# Side-chain chemistry at a minibinder interface

The starting design was a 79-residue minibinder directed against a bifunctional RNase H/acid phosphatase from the Microgenomates group, or possibly one domain of that protein.

Target sequence: MSTLTIHTDGGSRGNPGPAACAAVFLNPDREVVYSTSRYLGHTTNNEAEYRGVILALETILADLNKYSEFSSLQFVLDSELVVFQLTGRYKIKNTNLQQLATTTHQLIRQINKPTSFTHVKRHLNTLPDELLNQELDRH

Starting binder sequence: MTIREILEKKFKELEEMLKKFFKEKDSFEKLLKEQAAYFILFDILDIVNKYGSEEDKKWVDEEFDKVYEKFYPGKKSGD

The binder's second helix lay across the target, with Tyr38, Phe39 and Phe42 gathered around target His105 and Asp43 paired with target Arg109. Its third helix and trailing loop met the target loop running from Gly88 to Asn94.

All structures and binding effects here were computed rather than measured, and may be mistaken. Each mutant was compared with the template, meaning the best design up to that point.

## Tyr72→Lys

Tyr72, in the binder's trailing loop, rested against target Arg89. With lysine there, the predicted interface was likely worse than the template's, and the mutation was dropped. Lys72 found no stable partner, and binder Phe64 and Tyr68 each lost a contact with the target loop. An aromatic ring can lie against arginine, whereas a second positive charge was probably unwelcome.

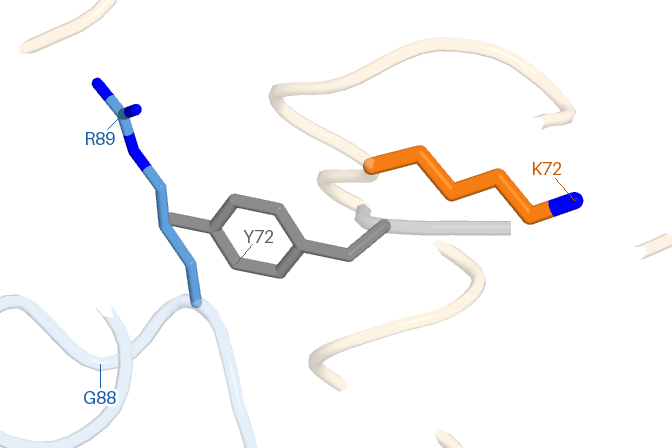
Tyr72→Lys with target Gly88 and Arg89; in the close-ups, old side chains are gray, new ones orange and target residues blue. Dashes in these pictures mark polar contacts in a single prediction; a bond that most other predictions lack is treated as absent in the text.

## Gly78→Pro

Gly78, in the same binder loop, only grazed target Leu81 and Tyr90. By the model's reckoning, the proline mutant was a stronger binder, and it became the template. Pro78 packed against both residues, while binder Ser77 gained a hydrogen bond to target Gln85 and contact with Tyr90. Replacing flexible glycine with a residue able to engage this surface may have settled the loop.

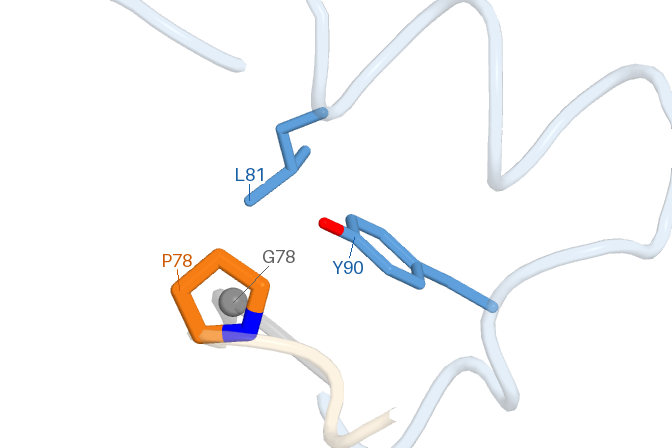
Gly78→Pro with target Leu81 and Tyr90.

## Gln35→Glu

Gln35, on the binder's second helix, hydrogen-bonded to the backbone of target Thr115. Predicted binding was impaired by glutamate, so glutamine stayed. Glu35 merely brushed the surrounding target residues, and the hydrogen bond disappeared. The two side chains have nearly the same shape, but a carboxylate cannot donate a hydrogen bond as an amide can, which probably mattered here.

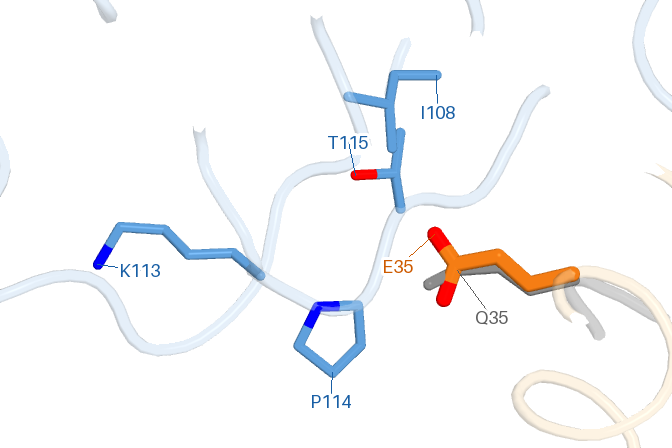
Gln35→Glu with target Ile108, Lys113, Pro114 and Thr115.

## Phe28→Trp

Phe28, also on the second helix, lay against target Met1 and Pro114. Versus the template, the tryptophan mutant was predicted to be about as good a binder, and it was not adopted. Trp28 kept both contacts and reached target Ser72. The site apparently had room for a larger ring but little reward for it.

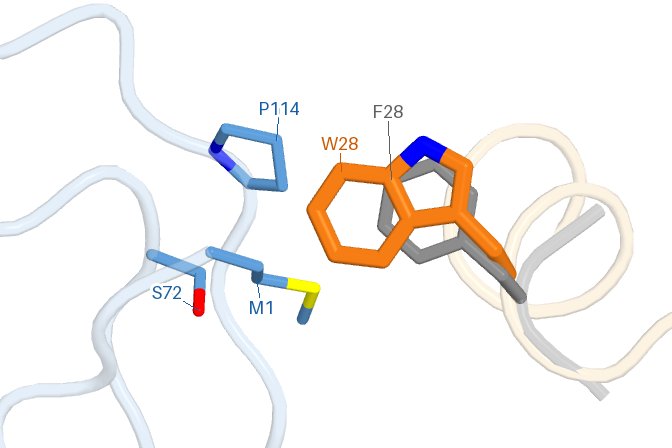
Phe28→Trp with target Met1, Ser72 and Pro114.

## Asp65→Arg

Asp65, on the binder's third helix, formed a salt bridge with target Lys91. With arginine in its place, much of the predicted affinity was lost, and the mutant was discarded. The model could not place it reliably on the target, so its contacts could not be read. Reversing the charge presumably turned an attraction to Lys91 into repulsion.

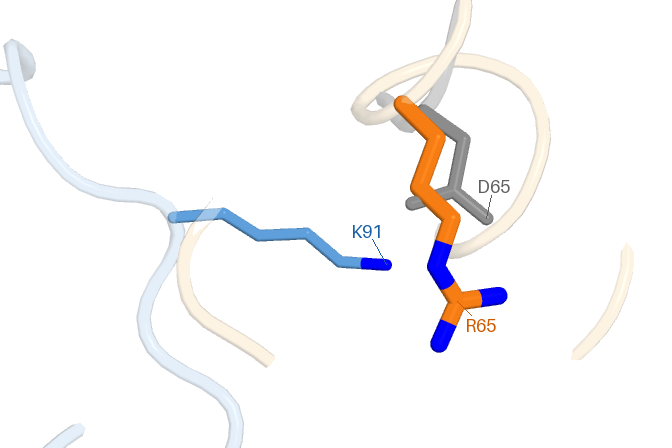
Asp65→Arg, overlaid on the template's pose, with target Lys91.

## Lys50→His

Lys50, on the binder's second helix, made only glancing contact with target Gln106. The modelled interface with histidine was likely about equal to the template's, which stayed unchanged. His50 had no lasting target contact. This position seemed to lie at the margin, where neither side chain contributed much.

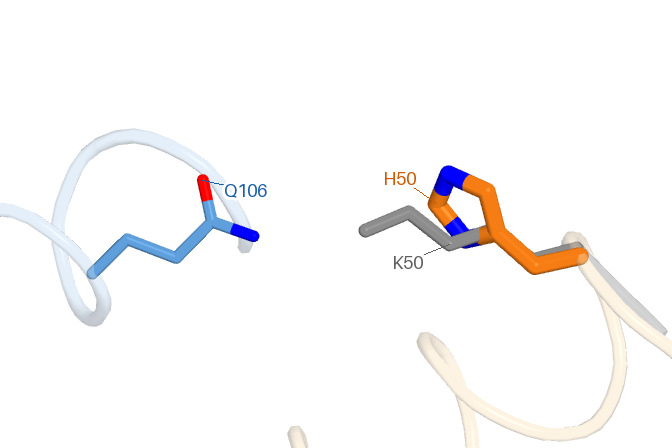
Lys50→His with target Gln106.

## Tyr68→Asp

Tyr68, on the binder's third helix, packed along target Gly88 through Lys91 and hydrogen-bonded to the backbone of Gly88 and Tyr90. The model judged the aspartate mutant a far weaker binder, and it was rejected. Asp68 scarcely reached Lys91, and several contacts shifted elsewhere. Although a negative charge might seem suited to this basic loop, the short side chain evidently could not replace the ring and its hydroxyl.

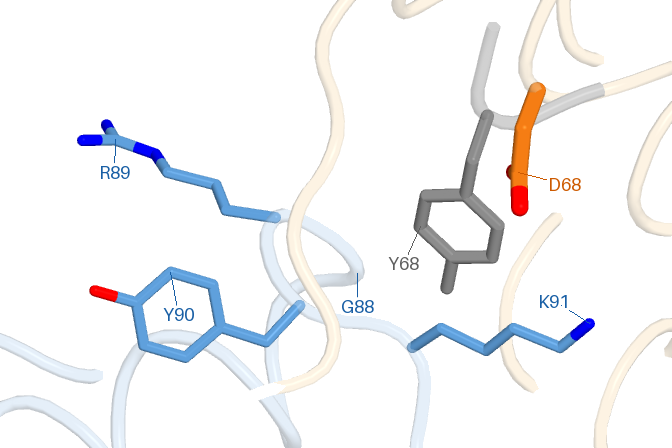
Tyr68→Asp with target Gly88, Arg89, Tyr90 and Lys91.

## Gln35→Tyr

This mutation returned to binder Gln35 and its hydrogen bond to the target's Thr115 backbone. Computed binding was severely impaired by tyrosine, and glutamine was retained. No dependable bound arrangement emerged, leaving no contacts to explain the result. Tyrosine can donate a hydrogen bond, but its bulky, rigid ring may not have fitted where the slender glutamine did.

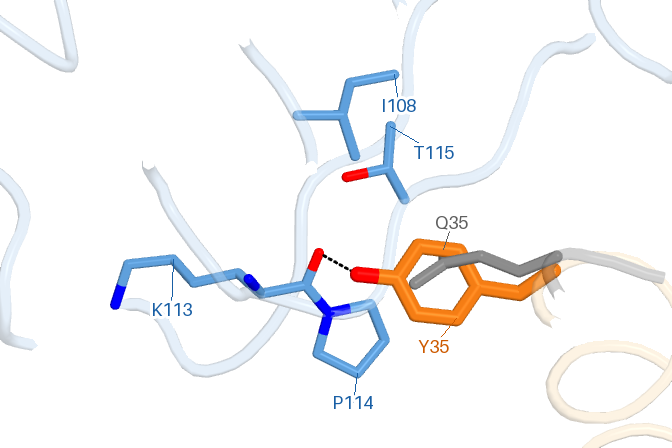
Gln35→Tyr with target Ile108, Lys113, Pro114 and Thr115.

## Ser77→Asn

In the template's trailing loop, Ser77 hydrogen-bonded to target Gln85 and touched Tyr90. The asparagine mutant was predicted to be the weaker binder of the two and was set aside. Asn77 turned instead to target Lys91 and Lys93, bonding to the Lys91 backbone, while binder Lys75 lost contact with Tyr90. The longer side chain probably disturbed a fit that suited a small hydroxyl.

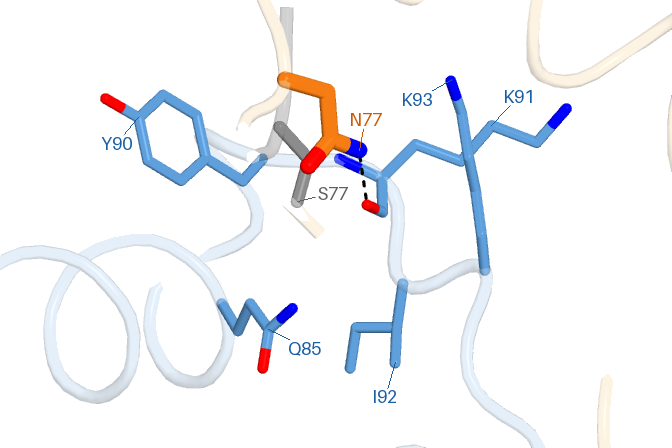
Ser77→Asn with target Gln85, Tyr90, Lys91, Ile92 and Lys93.

## Tyr68→Trp

Binder Tyr68, with its broad packing and bonds to the target loop's backbone, was next exchanged for a larger aromatic residue. Affinity was expected to fall as a result, so tyrosine stayed. Trp68 kept the bond to target Gly88 but lost both the bond to Tyr90 and the packing against Arg89. A ring apparently recovered part of what aspartate lacked, without matching tyrosine's shape and hydroxyl placement.

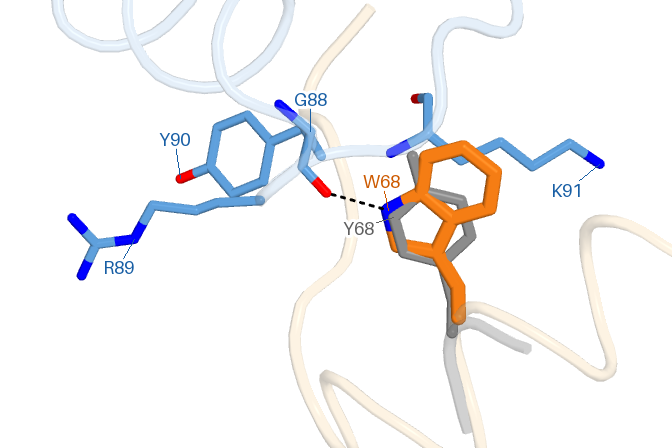
Tyr68→Trp with target Gly88, Arg89, Tyr90 and Lys91.

## Phe28→Tyr

This mutation added a hydroxyl to binder Phe28, the ring lying against target Met1 and Pro114. The predicted interface was likely on a par with the template's, and phenylalanine was kept. Tyr28 touched the same two residues. Its hydroxyl found no bonding partner on the target, consistent with the lack of change.

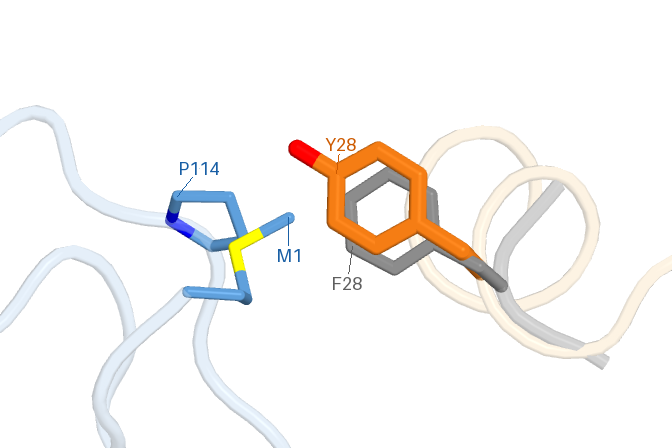
Phe28→Tyr with target Met1 and Pro114.

## Glu34→Ser

Glu34, on the binder's second helix, packed against target Thr87 and, in this template, formed a salt bridge with Arg89. By the model's estimate, the serine mutant bound more weakly, and it was not carried forward. Ser34 had no consistent target contact, and binder Tyr38 lost its bond to the Thr115 backbone. Serine probably lacked both the reach and the charge for this site.

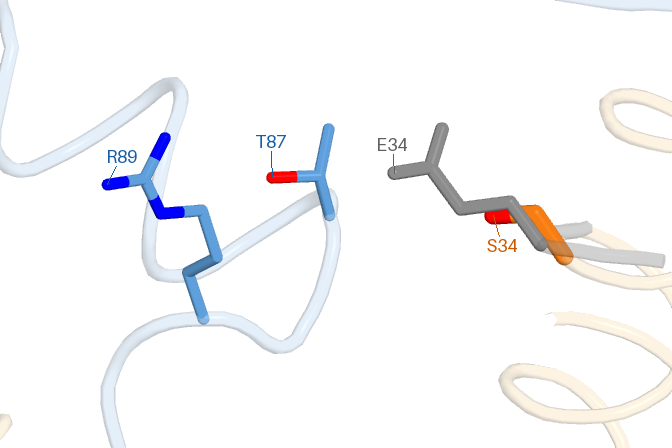
Glu34→Ser with target Thr87 and Arg89.

## Lys75→Glu

Lys75, in the binder's trailing loop, leaned on target Tyr90. Predicted binding was improved by glutamate, and this mutant became the template. Glu75 kept the Tyr90 contact, packed against target Arg89 and formed a salt bridge with it, while binder Glu34 lost its own. Since the bridge only changed hands, the benefit may have come from removing a positive charge near Arg89.

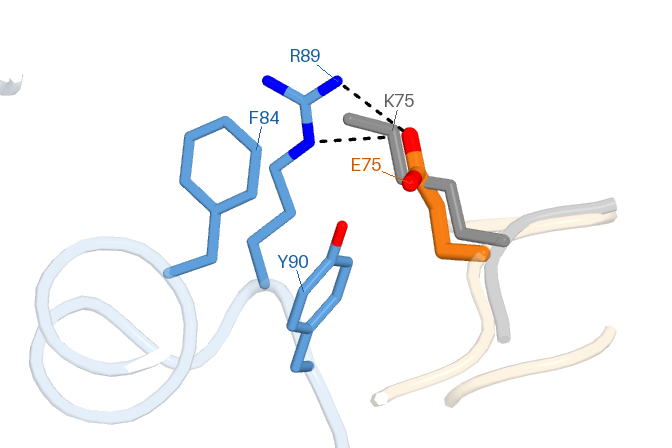
Lys75→Glu with target Phe84, Arg89 and Tyr90.

## Tyr38→Arg

Tyr38, on the binder's second helix, packed against target Thr87 and His105 and hydrogen-bonded to the Thr115 backbone. Versus the template, the arginine mutant was predicted to be much the stronger binder, and it took over as template.

Arg38 retained those interactions, added hydrogen bonds to target His105 and the Leu86 backbone, and packed against Phe117. Binder Asp46 also came into contact with target Thr102. Arginine's flexible stem ends in a flat group with several hydrogen-bond donors, which likely let it satisfy acceptors that one hydroxyl could not bridge.

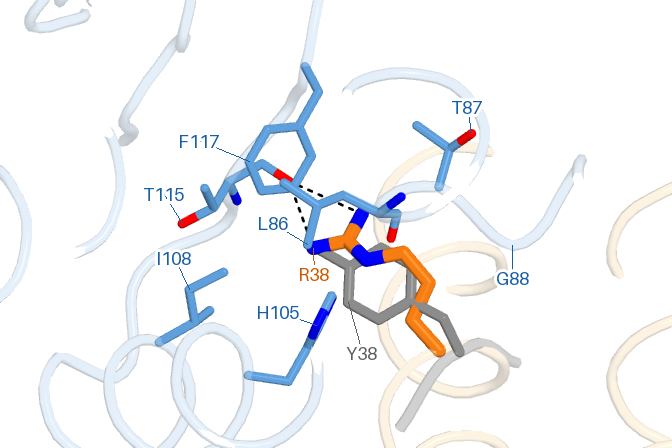
Tyr38→Arg with target Leu86, Thr87, Gly88, His105, Ile108, Thr115 and Phe117.

## Phe28→Met

Here binder Phe28, still against target Met1 and Pro114, gave way to a flexible, nonaromatic side chain. Predicted affinity was neither appreciably gained nor lost, and the template stood. Met28 touched Met1 but no longer Pro114. Together with the tryptophan and tyrosine mutants, this suggested a tolerant position that did not require a ring.

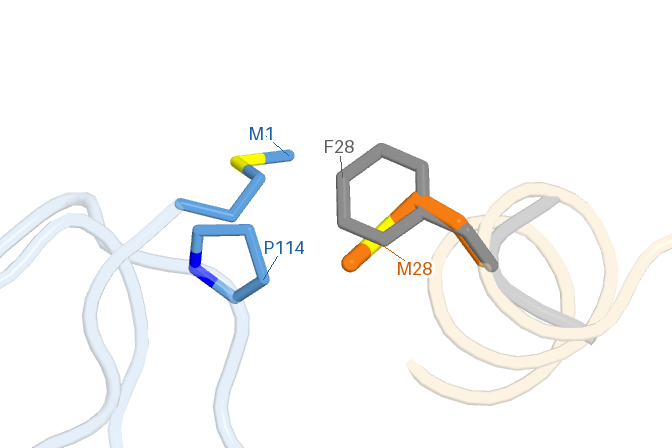
Phe28→Met with target Met1 and Pro114.

## Pro78→Ser

Binder Pro78 sat against target Leu81 and Tyr90. With serine, the modelled interface was likely as good as the template's, and proline remained. Ser78 hydrogen-bonded to target Gln85 and the Lys91 backbone, while binder Ser77 gave up its contacts with Gln85 and Tyr90. Polar contacts apparently compensated for the lost packing, so proline's rigidity did not seem essential.

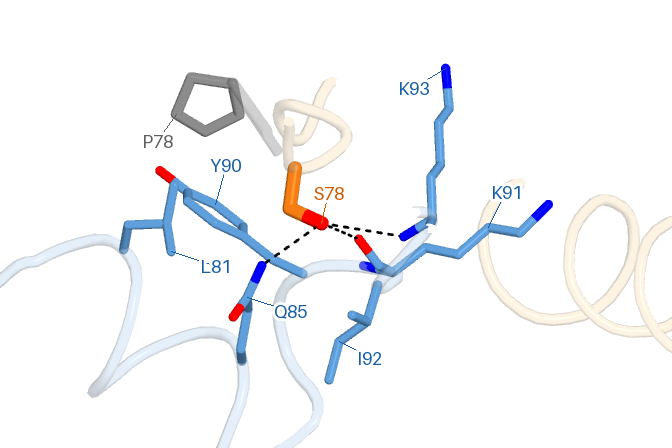
Pro78→Ser with target Leu81, Gln85, Tyr90, Lys91, Ile92 and Lys93.

## Gln35→Val

Binder Gln35, still bonded to the backbone of target Thr115, was replaced by a small hydrophobic residue. The model rated this mutant a weaker binder, and it was dropped. Val35 hardly touched Thr115, and binder Phe28 lost contact with target Pro114. Along with glutamate and tyrosine, valine pointed to a need for a slim donor long enough to reach the backbone.

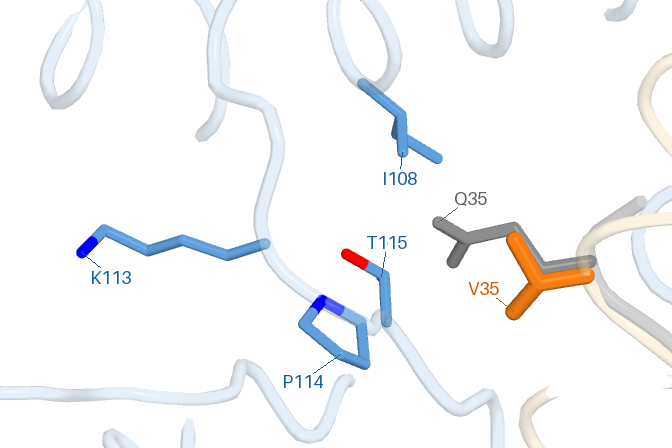
Gln35→Val with target Ile108, Lys113, Pro114 and Thr115.

## Glu75→Met

Binder Glu75 packed against target Arg89 and Tyr90 and formed a salt bridge with the arginine. Computed binding was roughly preserved with methionine, and glutamate was kept. Met75 lost the bridge but packed against target Phe84 and Tyr90. Either the new packing made up for the bridge, or being rid of lysine's positive charge had mattered most all along.

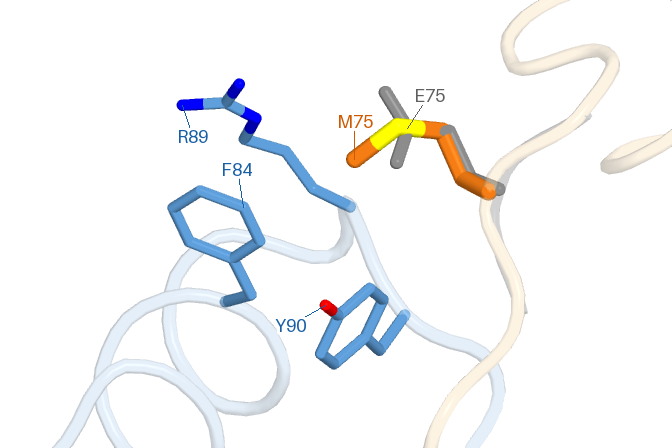
Glu75→Met with target Phe84, Arg89 and Tyr90.

## The resulting design

The best design carried Gly78→Pro, Lys75→Glu and Tyr38→Arg. It was predicted to bind far better than the starting design, and its interface was modelled with confidence.

Final binder sequence: MTIREILEKKFKELEEMLKKFFKEKDSFEKLLKEQAARFILFDILDIVNKYGSEEDKKWVDEEFDKVYEKFYPGEKSPD

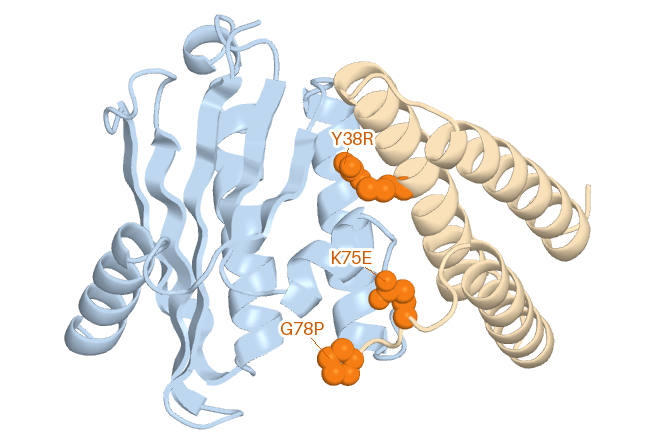
The final complex, with the target in pale blue, the binder in pale orange and the side chains that differ from the start as orange spheres.

## What this target wants from a binder

On the binder's second helix, the predictions favored well-placed hydrogen-bond donors facing exposed target backbone: arginine at 38, bridging Leu86, His105 and Thr115, and glutamine at 35, also reaching Thr115. Glutamate was preferred to serine at 34. Binder Phe39, Phe42 and Asp43 contacted the target helix bearing His105 and Arg109, but their importance went untested.

Against the target loop containing Arg89 and Lys91, the predictions favored tyrosine at binder positions 68 and 72, aspartate at 65, and glutamate or methionine at 75. They preferred a small serine at 77 and proline or serine at 78. Positions 28 and 50 tolerated the substitutions tried, without predicted gain.

The predictions argued against positive charge at binder positions 65, 72 and 75, near the target's basic loop, and against replacing Gln35 or Tyr68. Charge preference was local, however, since the largest predicted gain came from an arginine placed among hydrogen-bond acceptors.